Antibody Fv design against a translation elongation factor EFTu-like domain

The target is a translation elongation factor EFTu-like domain-containing protein from the unclassified Parcubacteria group.

Target sequence: MNHQAEFEIQDVFYIEGRGVVVAGKLLSGELKPGMGTEINGKTSGVKSIEVFNRKADALRAGESAGILLSDVKKEDVSRGTILSF

Starting Fv, numbered sequentially along each chain: VH: EVQLQESGPSLVKPSQTLSLTCSVTGDSSTFKYWSWIRKFPGNKLEYMGYIFFGIETGYHPSLKSRISITRDTSKNQYYLQLNSVTTEDTATYYCASEYGVVWGAGTTVTVSS VL: DIVLTQSPATLSVTPGDSVSLSCRASQSVSSYLHWYQQKSHESPRLLIKYASTLLSGIPSRFSGSGSGTDFTLSINSVETEDFGMYFCQQASTKHVTFGGGTKLEIK

All structures here are models, and every statement about binding is a computed prediction, not a measurement.

1. Heavy-chain S29I + light-chain A91F makes predicted binding much weaker. S29, in CDR-H1, only grazes target Y14, I15 and E16, while A91, in CDR-L3, hydrogen bonds through its backbone to target N53. The variant has no reliable docked model. Either small residue may lack room for a bulky replacement, and the starting design stays.

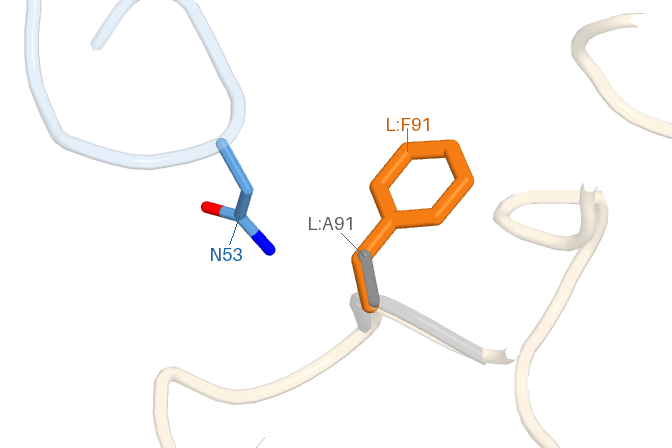
Light-chain A91F, laid onto the earlier design's pose near target N53, with the old side chain gray, the new one orange and target residues blue. Throughout, dashed lines are the polar contacts of just the one model drawn; the text goes by what most predictions agree on, which may be fewer bonds.

2. Heavy-chain F52M + light-chain S92T ranks worse and is dropped. Heavy-chain F52, in CDR-H2, rests against target E50, V51, F52 and A65, and the S92 backbone hydrogen bonds to target N53. The new pose is uncertain. Flexible methionine may fill the site less well than a flat ring, though the threonine could also be responsible.

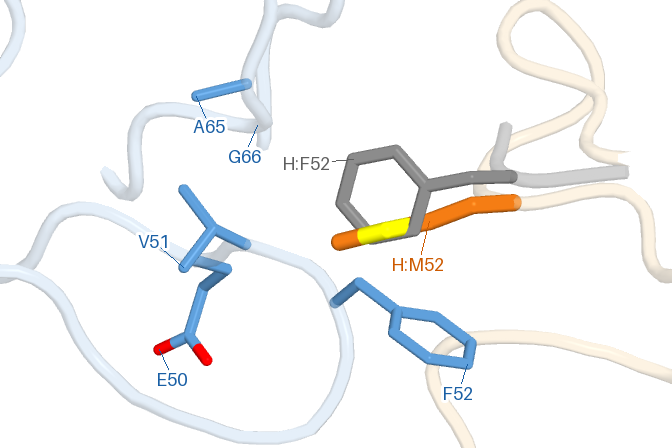
Heavy-chain F52M with target E50, V51, F52, A65 and G66.

3. Heavy-chain I55R + light-chain Y32E is expected to hurt, so the starting design stands. I55, in CDR-H2, covers target Q10, A23, G24, S64 and A65, and Y32, in CDR-L1, brushes target N53 and R54. No dependable pose emerges. A long, charged arginine plausibly suits this patch of mostly small, uncharged residues poorly, but its effect cannot be separated from the glutamate's.

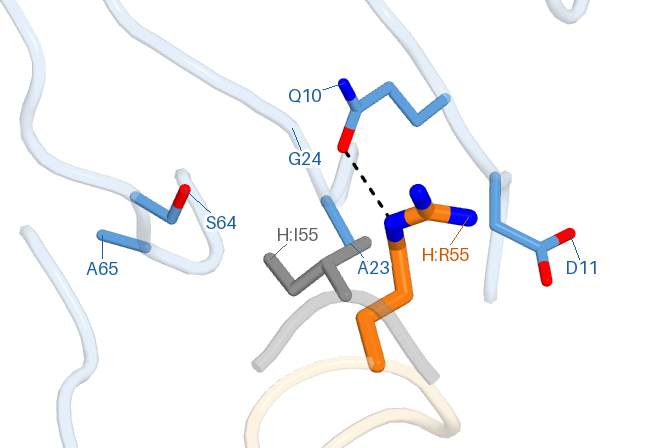
Heavy-chain I55R with target Q10, D11, A23, G24, S64 and A65.

4. With heavy-chain Y33W + Y50W, predicted binding is stronger. Both tyrosines, in CDR-H1 and CDR-H2, touch target F52. The tryptophans keep that contact, and W33 also reaches target N53, so broader rings probably cover this loop more fully. The pair wins even though light-chain S92 loses its bond to target N53 and heavy-chain K32 comes near the like-charged target R18. Both mutations are carried forward.

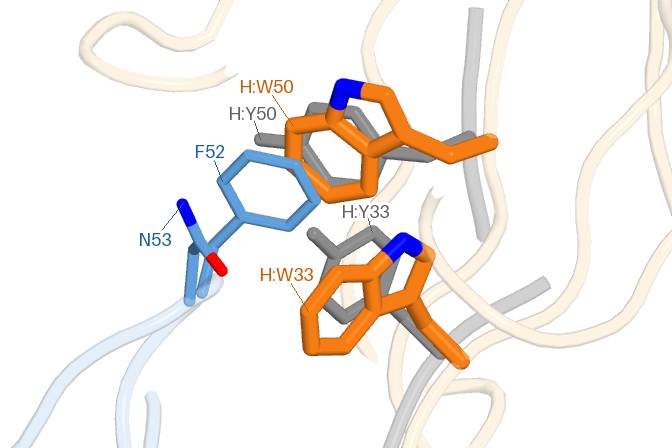
Heavy-chain Y33W + Y50W with target F52 and N53.

5. Heavy-chain S29R + W50P ranks far worse than the best design so far and is discarded. Its placement on the target is unresolved. Proline removes the ring that meets target F52 and constrains the backbone, while arginine adds bulk where serine skims target Y14, I15 and E16. Either could disrupt the fit.

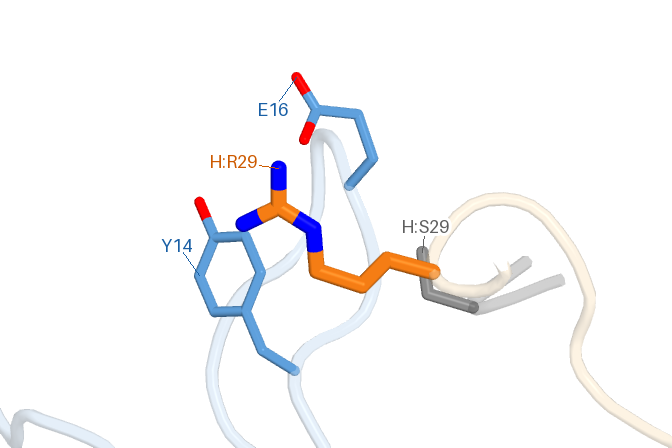
Heavy-chain S29R with target Y14 and E16.

6. Heavy-chain F52V + F53M is expected to hurt badly and is not kept. These CDR-H2 rings cover neighbouring surfaces: F52 meets target E50, V51, F52 and A65, and F53 meets target F13, V21, A23 and G66. Without them, the model finds no convincing pose. Both replacements are hydrophobic, which suggests that size and shape matter in at least one of these positions.

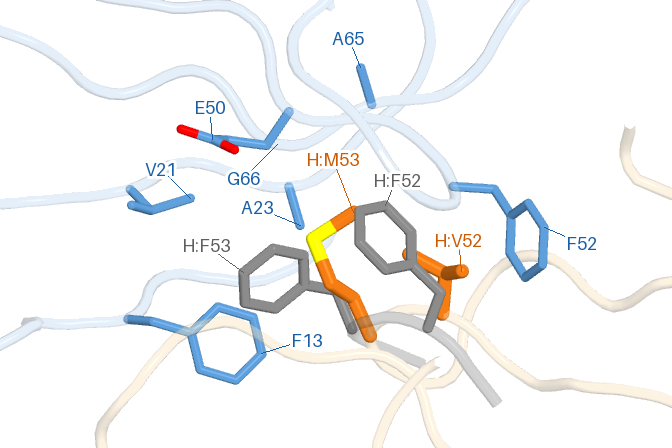
Heavy-chain F52V + F53M with target F13, V21, A23, E50, F52, A65 and G66.

7. Heavy-chain G54N ranks better and becomes the best design so far. The CDR-H2 glycine makes no lasting contact, whereas the asparagine hydrogen bonds to target D11, its amide being a natural donor for a carboxylate. Heavy-chain framework T73 also gains contact with target F13. These gains apparently outweigh the loss of contact between heavy-chain F53 and target G66, and between heavy-chain I55 and target G24.

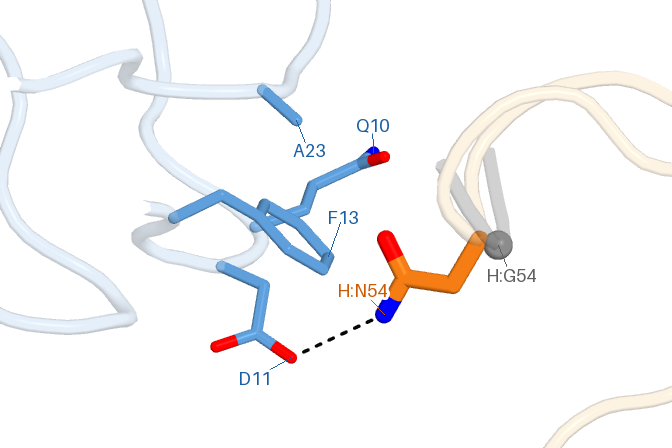
Heavy-chain G54N with target Q10, D11, F13 and A23.

8. Predicted binding is much weaker with heavy-chain D27W + F52E, and neither is retained. W27, in CDR-H1, removes the close approach of D27 to the like-charged target E16 but finds no steady partner. E52 keeps contact with target V51 and hydrogen bonds to the target F52 backbone, yet gives up the ring's packing against target E50 and F52. Heavy-chain S29 also loses a bond it has by now formed with the target E16 backbone. Trading a ring for an acid near target E50 is a likely cost.

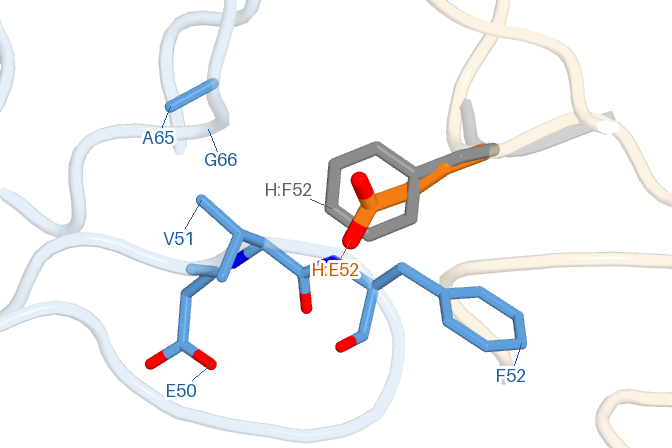
Heavy-chain F52E with target E50, V51, F52, A65 and G66.

9. Heavy-chain F53H + light-chain S92I ranks far worse and is set aside, with no trustworthy pose. F53 lies on the nonpolar target F13, V21 and A23, where a smaller, more polar histidine may fit poorly. S92 now hydrogen bonds through its backbone to target R54, and a branched isoleucine could disturb that arrangement too.

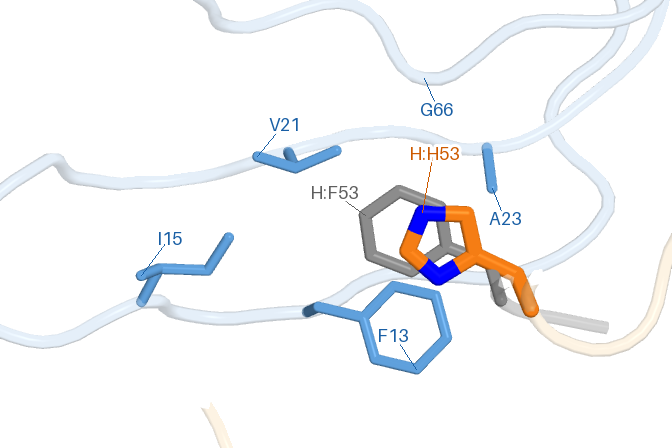
Heavy-chain F53H with target F13, I15, V21, A23 and G66.

10. Heavy-chain W50Y + light-chain S92Y leaves predicted binding about the same. Heavy-chain Y50 still touches target F52, and Y92 keeps the backbone bond to target R54 while adding packing against it. Light-chain Y32 gains contact with target N53, but heavy-chain T73 leaves target F13. Gains and losses may cancel, and the round 7 design stays.

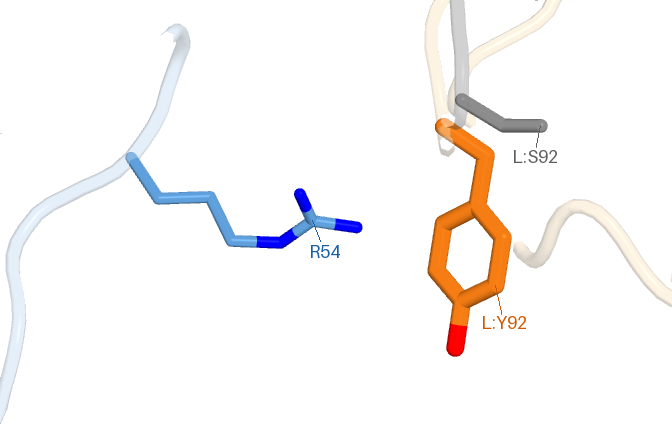
Light-chain S92Y with target R54.

11. Heavy-chain D27E + N54Y is expected to hurt substantially and is dropped. Neither new residue holds a steady contact, so the like-charge approach to target E16 goes, but so does the hydrogen bond to target D11. Heavy-chain S29 loses its bond to target E16 and heavy-chain T73 leaves target F13, although heavy-chain F53 regains target G66. Tyrosine may be too long to bond where asparagine does.

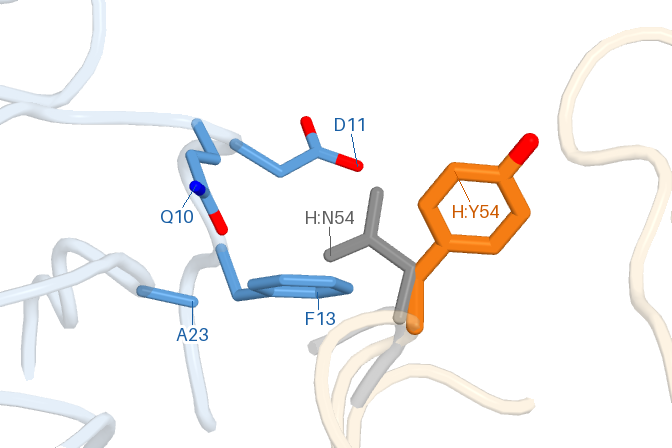
Heavy-chain N54Y with target Q10, D11, F13 and A23.

12. Heavy-chain W50Y + light-chain H95Y ranks worse and is not adopted. Heavy-chain Y50 keeps contact with target F52, and CDR-L3 position 95 has no steady target contact before or after. As in round 10, heavy-chain T73 loses target F13. This hints at a preference for W50, but the contacts do not clearly explain the decline.

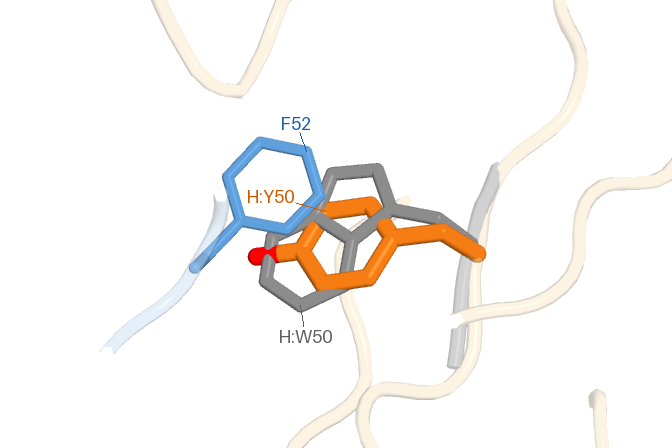
Heavy-chain W50Y with target F52.

13. Heavy-chain D27S + S29G gives stronger predicted binding, and both are carried forward. S27 removes the negative charge near target E16. G29 gives up the serine's bond to the E16 backbone and only skims target Y14 and E16, but its neighbours engage: heavy-chain S28 hydrogen bonds to target E16, and heavy-chain T30 touches target F13 and forms a backbone-to-backbone hydrogen bond with target Y14. Light-chain K94 loses contact with target F52. Glycine's flexibility and the lost repulsion may together let CDR-H1 settle against the target strand.

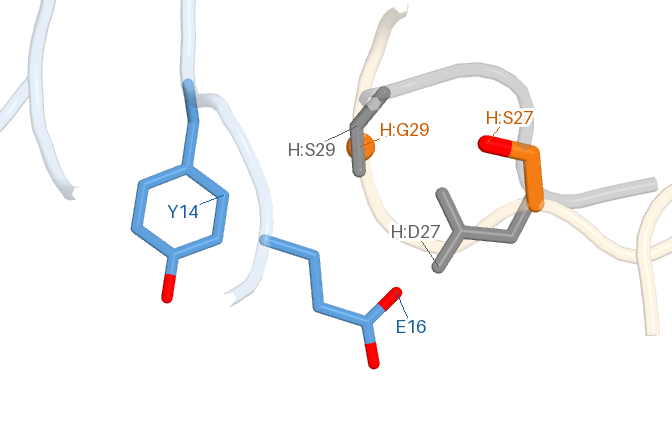
Heavy-chain D27S + S29G with target Y14 and E16.

14. Heavy-chain N54G ranks far worse, so asparagine stays. In the best design so far, N54 both hydrogen bonds to target D11 and nestles against target D11 and F13. Glycine does neither. Heavy-chain S28 also loses its bond to target E16, and heavy-chain I55 loses target Q10, suggesting that N54 helps position both loops.

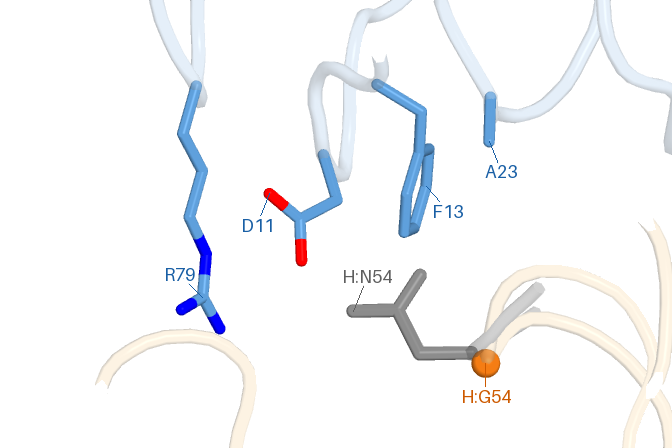
Heavy-chain N54G with target D11, F13, A23 and R79.

15. With heavy-chain I55L, predicted binding is much weaker and the mutation is rejected. I55 fits against target Q10, A23, S64 and A65, whereas the leucine variant cannot be docked with confidence. The two residues match in size and differ in where they branch, so this patch appears sensitive to shape.

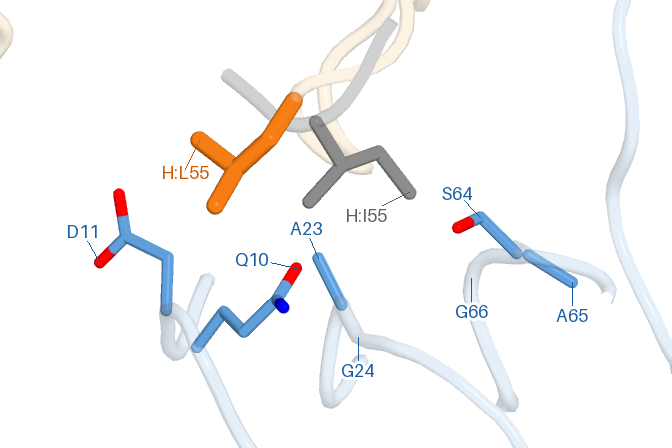
Heavy-chain I55L with target Q10, D11, A23, G24, S64, A65 and G66.

The best design overall comes from round 13 and carries heavy-chain D27S + S29G + Y33W + Y50W + G54N, with the light chain unchanged. It ranks far better than the start, and its interface is modelled with confidence.

Final Fv: VH: EVQLQESGPSLVKPSQTLSLTCSVTGSSGTFKWWSWIRKFPGNKLEYMGWIFFNIETGYHPSLKSRISITRDTSKNQYYLQLNSVTTEDTATYYCASEYGVVWGAGTTVTVSS VL: DIVLTQSPATLSVTPGDSVSLSCRASQSVSSYLHWYQQKSHESPRLLIKYASTLLSGIPSRFSGSGSGTDFTLSINSVETEDFGMYFCQQASTKHVTFGGGTKLEIK

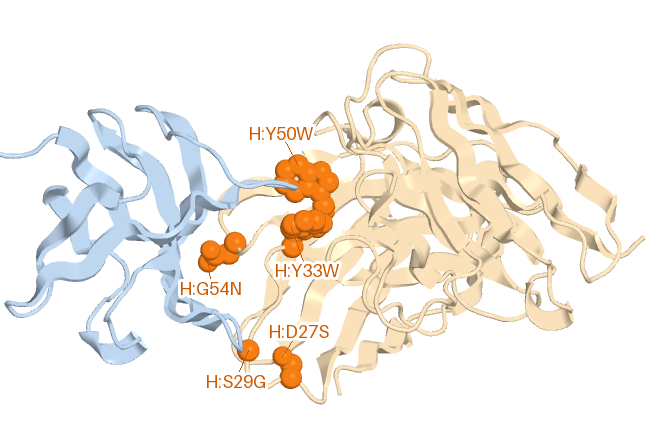
The final complex, with the target pale blue, the binder pale orange and side chains that differ from the start as orange spheres.

Against this target, the predictions favor a CDR-H2 closely fitted to the strand surface. Heavy-chain F52 lies over target E50, V51, F52 and A65, and heavy-chain F53 over target F13, I15, V21 and A23. Beside them, heavy-chain N54 offers a short hydrogen-bond donor to target D11, and heavy-chain I55 a branched hydrophobe to target Q10, A23, S64 and A65. The evidence is clearest for N54 and I55, where single mutations isolate the effect.

Around that core, the predictions favor the heavy-chain W33 and W50 pair at target F52, and small, uncharged residues at heavy-chain 27 and 29, with S28 and T30 bonding to target E16 and Y14. The modelled interface also retains a salt bridge from heavy-chain K32 to target E50, heavy-chain R71 and T73 against target F13, and backbone bonds from light-chain A91 and S92 to the target N53–R54 loop.

They argue against glycine or tyrosine at heavy-chain 54 and leucine or arginine at 55. Replacing either CDR-H2 phenylalanine, enlarging heavy-chain 29, or placing proline at heavy-chain 50 or phenylalanine at light-chain 91 also looks unfavorable, though those changes appear only in pairs.